Substitutions in a minibinder directed at a DUF2147 domain-containing protein

The surface covered by the binder was a patch of strands and loops, with hydrophobic side chains beside charged ones, on a DUF2147 domain-containing protein from Pseudomonadota. All structures and outcomes described here were computed, and no affinity was measured.

Target sequence: MRAIQTFALLAAILPSLALAQASPVGRWKTIDDETGKVKSIVEITESGGKLRGQVVEILQSDRGPNPTCDKCKGANKDKPIKGMTILWDLVQGGDGWEGGTILDPAKGKTYRSKAKLIDANRLGVSGCVAFICREQVWVRE

Starting binder sequence: DINPSKEERAVFRPITKIIIPIVKRMLKAAEGGMKEPMAKALGLNSDEIRRLLQTLRDMVDLLTPN

Structure prediction before any mutation:
């Protein structure tokens, strides 16, 4: 007893690990469109089949090390951007994740959002108004 | 590159460069008193023109780099 049982357990584990590697969950660098520098780190988590993205680090800020969302409305008004949830309610659908909302804390505006993995280390994250979308590529940390 | 997909970037950038200044001028004109003439020309009531102008402003903000 029994090399056969050991091989069966290993075989069952390998397919599961391969499926888990293709996920938006994790820590992502957001990139400044003009400079190419990393602006922040966003951590994406999943709960109840929905993705949520929270700013966990600020790396570049024209407004000092602890910027607030001065242009936000409601509960986010004047709150620190570090710790803020900026992406929520994405559910799996189509070739990625859709039906969510993204907050741009620099402008204090929300947009309908979708996201897709370009590959294991690049996530295309879009904000949309009506039929017009803008995609940003986040890079896994 | 942080912009949309390569094909989308190639098409989207020229359109954005031309369209955004035009939309900004329309928004400025609406703020300067042209809102009601614009609504009349488009057959829109006050709430409809207000929502349209807000949608256009949100598009400009979406498409303008941070």
């Amino acid at each position: 007893m029994r090399a056969i049982q050991t091989f069966a357990l290993l075989a069952a584990i390998l397919p599961s690990l391969a499926l888990a590697q293709a996920s938006p969950v994790g820590r992502w660098k957001t990139i400044d469109d003009e400079t190419g520098k990393v602006k922040s780190i966003v951590e994406i988590t999943e709960s109840g089949g929905k993705l949520r993205g929270q700013v966990v680090e600020i790396l570049q800020s024209d407004r000092g090390p602890n910027p607030t969302c001065d242009k936000c409305k409601g509960a986010n008004k004047d709150k620190p951007i570090k710790g803020m949830t900026i992406l929520w309610d994405l559910v799996q659908g189509g070739d990625g994740w859709e039906g969510g909302t993204i907050l741009d804390p620099a402008k204090g505006k929300t947009y309908r959002s979708k996201a897709k993995l370009i590959d294991a280390n690049r996530l295309g994250v879009s904000g949309c108004v009506a039929f017009i979308c803008r995609e940003q590529v986040w890079v896994r940390e | 590159d942080i912009n949309p997909s390569k094909e989308e970037r190639a098409v989207f950038r020229p359109i954005t460069k031309i369209i955004i200044p035009i939309v900004k001028r329309m928004l400025k004109a609406a703020e300067g008193g042209m809102k009601e003439p614009m609504a009349k020309a488009l057959g829109l009531n006050s709430d409809e023109i207000r929502r349209l102008l807000q949608t256009l402003r949100d598009m400009v903000d979406l498409l303008t780099p941070n």

The starting design engaged the target mainly through its third helix and C-terminal tail. Binder M59, L62 and L63 lay along the target strands around V129 and I132, while binder D58 and D61 formed salt bridges with target K109. Each variant was made from, and compared with, the best design so far, termed the baseline.

1. D1→E, I2→V and P65→R together left predicted binding about as it was. Binder positions 1 and 2 had no persistent target contact before or after. In the tail, P65 had only grazed the target, whereas R65 formed a salt bridge with target D32 and rested against E34. The pose shifted, however, and hydrogen bonds from binder T64 and N66 were lost, along with F12's contact, possibly offsetting the gain.

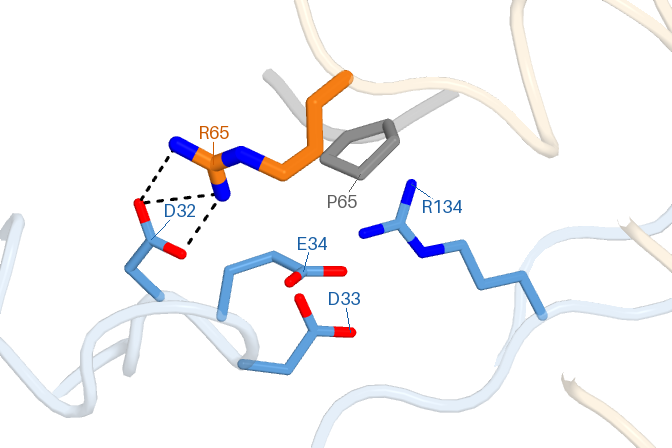
P65→R near target D32, D33, E34 and R134, with the old side chain gray, the new one orange and target residues blue. Each close-up shows one of several predicted models, with close polar atoms joined by dashes; the text follows the consensus of the predictions, so the two can differ.

2. F12→Y, R57→E and D61→Y weakened the modelled interface. The variant could not be placed reliably, so its contacts were unknown. In the baseline, F12 in the first helix touched target I132, R57 brushed K109, and D61 paired with that lysine. Tyrosine cannot replace this charge pairing, a plausible but unisolated cause.

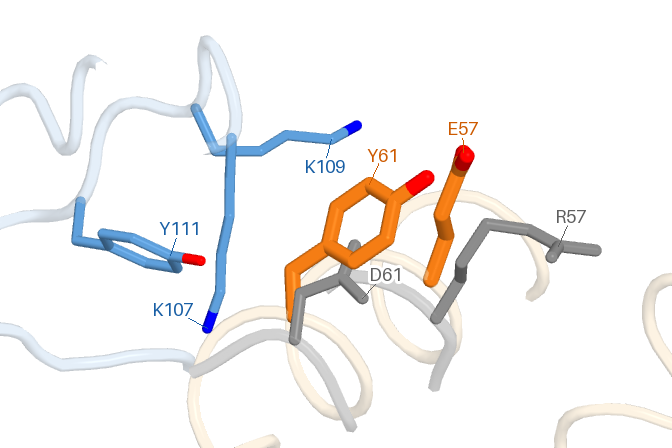
D61→Y and R57→E near target K107, K109 and Y111.

3. The predicted affinity conferred by N66→I trailed that of the baseline. The terminal asparagine had hydrogen-bonded to target D104 and K107 and touched A106. No dependable pose emerged with isoleucine, whose side chain cannot form hydrogen bonds. This lone substitution suggested that the end of the tail suited a polar residue.

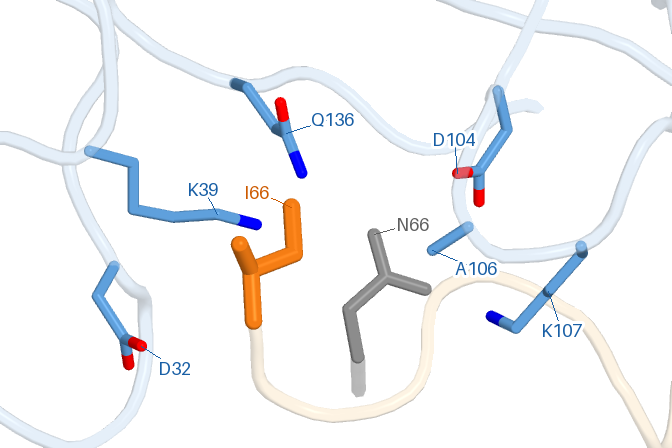
N66→I, overlaid on the baseline pose, near target D104, A106 and K107.

4. For the variant with D61→Y, L63→A and P65→D, predicted binding was far worse. Its placement was uncertain, but the substitutions removed the charge facing target K109, shortened a side chain lying against I132, and put an acid near target E34. Any of these could have contributed.

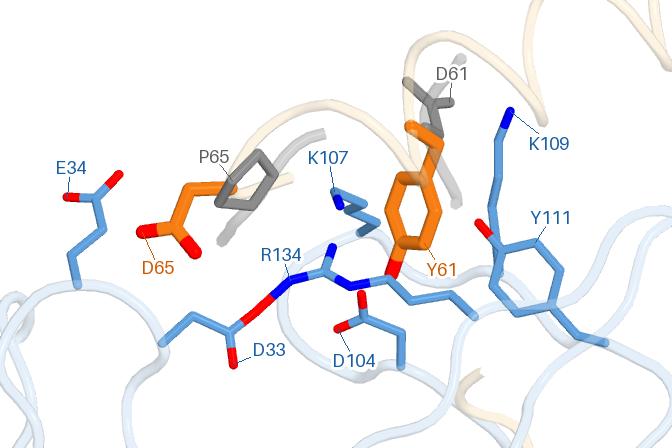
D61→Y and P65→D, overlaid on the baseline pose, near target E34, K107, K109 and R134.

5. Within the binder, I2→L, N3→Q and L62→K greatly decreased predicted affinity, and no reliable complex was obtained. I2 and N3 had contributed little contact. L62, by contrast, had nestled among target Y111, G127, C128, C133 and R134, with backbone hydrogen bonds to Y111 and R134. Putting a charge in this largely nonpolar site, beside an arginine, was the likeliest cause.

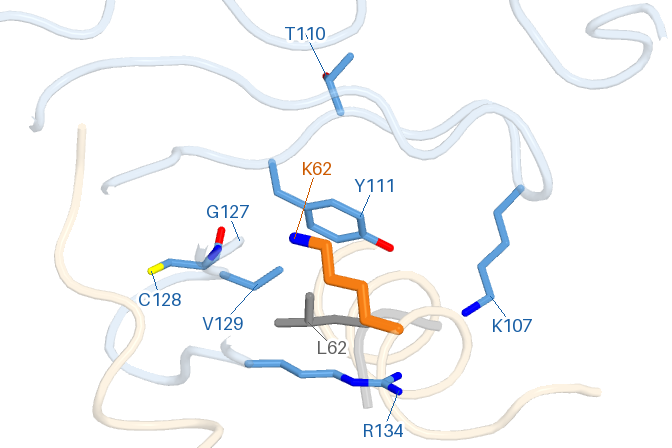
L62→K, overlaid on the baseline pose, near target Y111, G127, C128, V129 and R134.

6. With R57→K, D58→F and L63→I installed, the binder was predicted to be far inferior. All three lay in the third helix, and their new contacts could not be established. Phenylalanine replaced an acid that had paired with target K109 and touched V129, while isoleucine altered the shape facing I132. Added bulk, or a β-branched residue less suited to a helix, may have disturbed the fit.

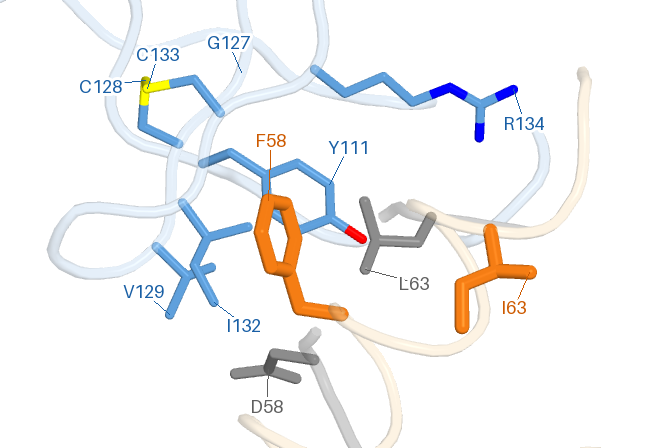
D58→F and L63→I near target Y111, V129, I132 and R134.

7. F12→P, D58→L and M59→Q made little difference to predicted binding. P12 no longer reached target I132, and L58 kept the V129 contact without the salt bridge. Q59 retained methionine's contacts with V129 and I132 and added a hydrogen bond to the V129 backbone. The pose shifted, loosening binder D61 and N66 but bringing binder E8 against target F131 and V11 against I132 and C133. The salt bridge at 58 thus seemed dispensable, at least alongside these gains.

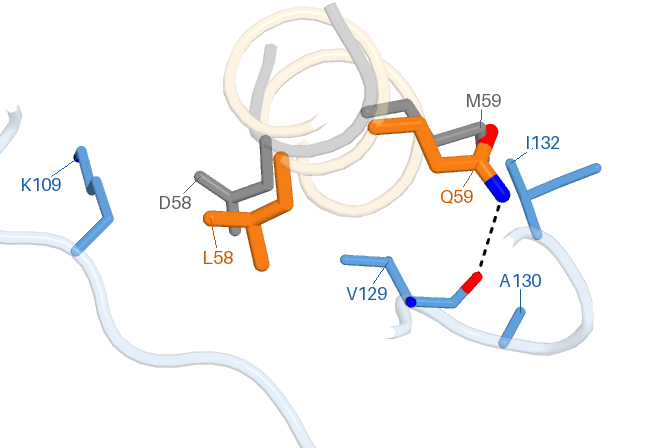
M59→Q and D58→L near target K109, V129, A130 and I132.

8. F12→E left the modelled interface about as strong as before. The ring's contact with target I132 disappeared, glutamate found no lasting partner, and the pose moved. Since this substitution came alone, F12 appeared to contribute little.

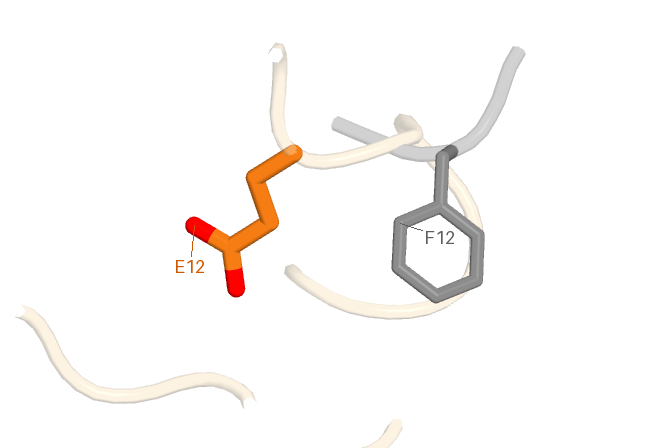
F12→E, with the old binder overlaid on the new pose and no target residue close enough to draw.

9. The predicted affinity conferred by N3→T, P4→L and M59→Q exceeded that of the baseline. In the N-terminal strand, N3 had only skimmed target E135 and P4 had lacked a partner. T3 now hydrogen-bonded to target K114 and touched C133, L4 paired its backbone with C133 and E135, and binder I2 did so with F131. Binder D1 also reached F131 and C133. Q59 gained the V129 backbone hydrogen bond but left I132, and some contacts of binder F12, D61 and N66 were lost. Replacing proline supplies a backbone NH, which plausibly let the strand pair with the target's, although no substitution was isolated. This variant became the baseline.

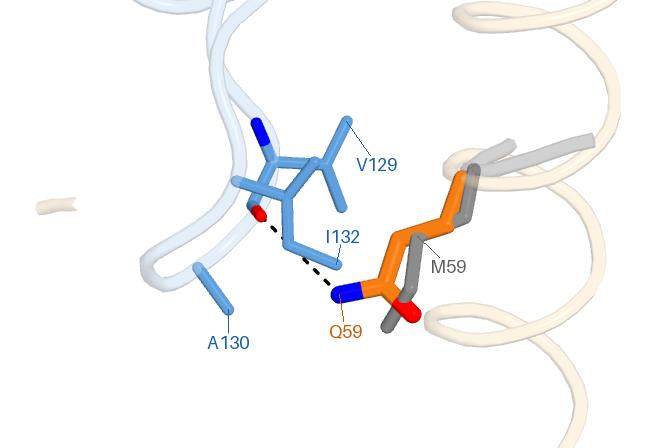
M59→Q near target V129, A130 and I132.

10. For the variant with I2→V, R57→Q and L63→W, predicted binding was far worse, with no trustworthy pose. I2 now lay against target F131, so valine, tolerated in variant 1, may have cost more here. R57 had remained marginal, while tryptophan may have been too large for L63's place beside target I132.

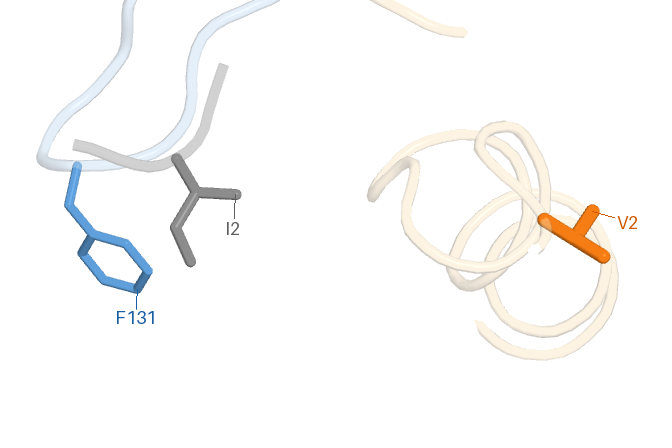
I2→V, overlaid on the baseline pose, near target F131.

11. E36→D, E48→Q and Q59→L increased the binder's predicted affinity. Positions 36, in a loop, and 48, in the third helix, stayed out of steady contact. L59 gave up glutamine's hydrogen bond but touched both target V129 and I132, a good chemical match for leucine. Binder D1 gained a salt bridge with target K114, while L62 lost contact with C133 and L63 with I132. The credit could not be apportioned, and all three substitutions were carried forward.

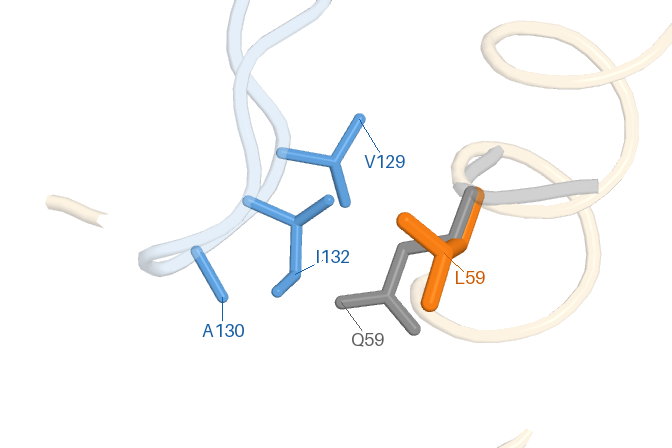
Q59→L near target V129, A130 and I132.

12. With T16→V installed, the binder was predicted to be superior. Neither residue at this first-helix position held a target contact, so the effect was presumably indirect, perhaps through the binder's own packing. Elsewhere, binder D1, L4 and L62 gained contact with target K114, I132 and C133, respectively, while T3's contacts and the L4 backbone bond to target E135 were lost. V16 was retained in the baseline.

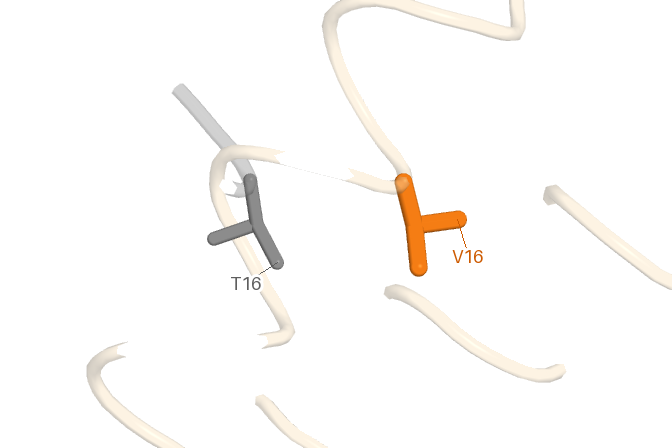
T16→V, with the old binder overlaid on the new pose and no target residue close enough to draw.

13. I2→Y, R9→H and D58→I sharply reduced predicted binding, leaving the pose unresolved. I2 had anchored the strand at target F131 and C133. R9, in the first helix, had formed salt bridges with target D33 and E34 despite the nearby positive R134, and the shorter, mostly neutral histidine would be unlikely to sustain them. Losing D58's charge alone seemed an insufficient explanation, given variant 7.

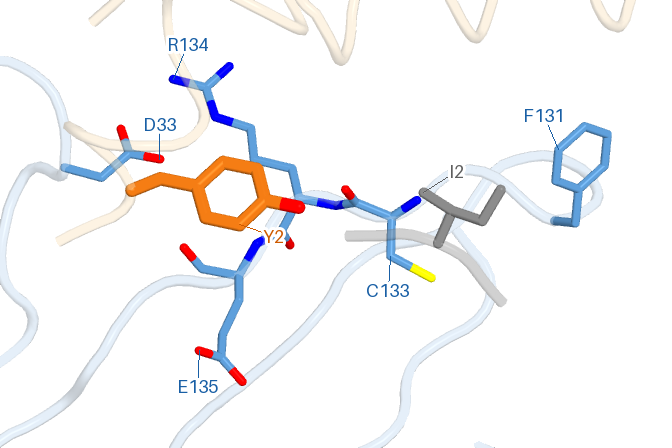
I2→Y, overlaid on the baseline pose, near target F131, C133 and R134.

14. M34→G left the modelled binding essentially unchanged. This binder loop position had no persistent target contact with either residue, consistent with its tolerating loss of the side chain.

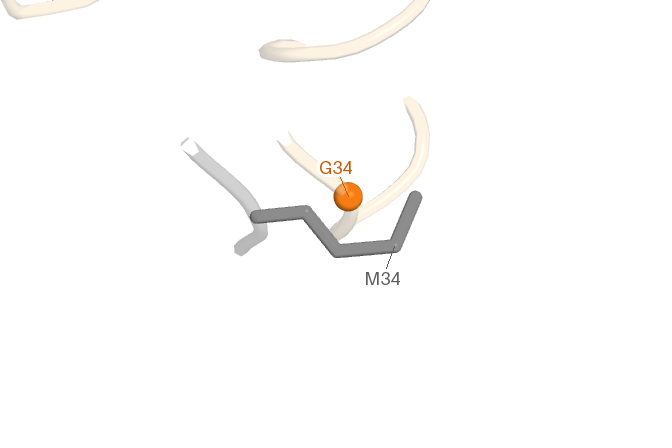
M34→G, with no target residue close enough to draw.

15. The predicted affinity conferred by F12→Y, M38→F and L59→Q roughly equalled that of the baseline. Y12 settled against target I132, which F12 had by then only grazed, and position 38 in the second helix remained without a partner. Q59 kept the V129 and I132 contacts and restored the hydrogen bond to the V129 backbone. Binder L63 regained I132, while D61 lost some contact with K109. Position 59 therefore seemed to accept glutamine as well as leucine, cautioning against crediting leucine alone for variant 11.

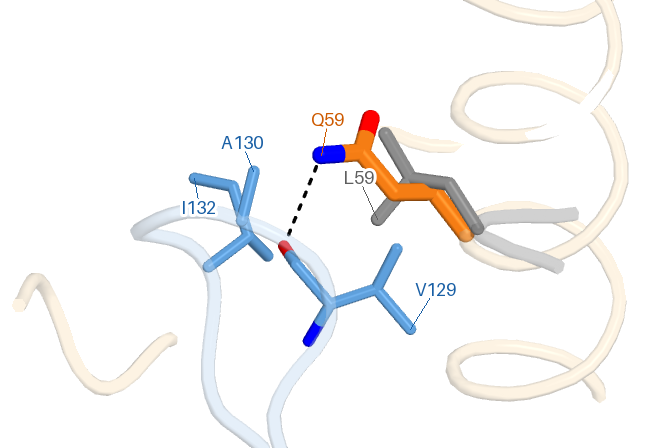
L59→Q near target V129, A130 and I132.

16. For the variant with R9→M, D58→F and L62→I, predicted binding was far worse, and the binder could not be positioned with confidence. Methionine removed the charge facing target D33 and E34, phenylalanine displaced a partner of K109, and isoleucine changed the branching in the site around Y111 and C128. Their separate costs were unknown.

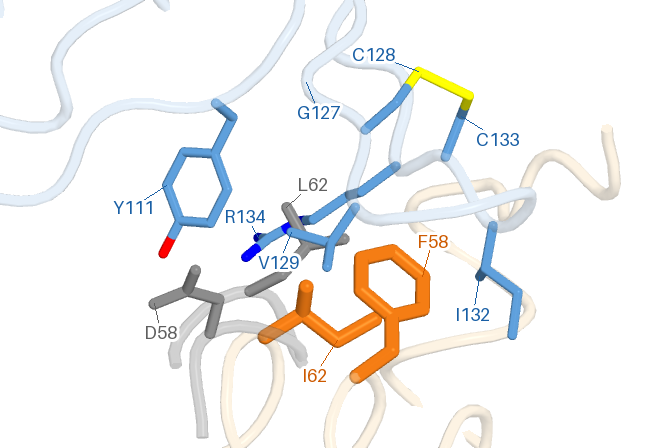
L62→I and D58→F near target Y111, C128, V129 and R134.

The best design overall was variant 12, which differed from the start by N3→T, P4→L, T16→V, E36→D, E48→Q and M59→L. It was predicted to bind far better than the starting design, and its interface was modelled with confidence.

Final binder sequence: DITLSKEERAVFRPIVKIIIPIVKRMLKAAEGGMKDPMAKALGLNSDQIRRLLQTLRDLVDLLTPN

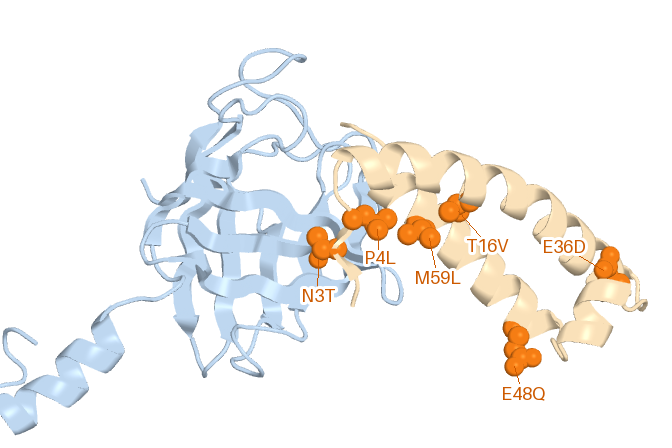
The final complex, with the target pale blue, the binder pale orange and side chains that differ from the start shown as orange spheres.

The predictions favored a binder that held the target's V129–R134 segment with both a strand and a helix. The strand used isoleucine at binder position 2 and leucine, rather than proline, at 4 to pair with the backbone of target F131 and C133. The helix placed L62 in the site around target Y111 and C128, and leucine or glutamine at 59 against V129 and I132. Around these lay complementary charges: binder D1 with target R112 and K114, K6 with E34, R9 with D33 and E34, and D58 and D61 with K109. A polar tail ending in N66 hydrogen-bonded to target K107. Valine was preferred to threonine at 16, away from the interface, whereas positions 12 and 34 were permissive.

The predictions disfavored isoleucine at 66, the only loss traced to a single substitution. They also disfavored every variant that replaced R9, R57, D61, L62 or L63, or that put phenylalanine or isoleucine at 58, although these changes were only ever made in combination.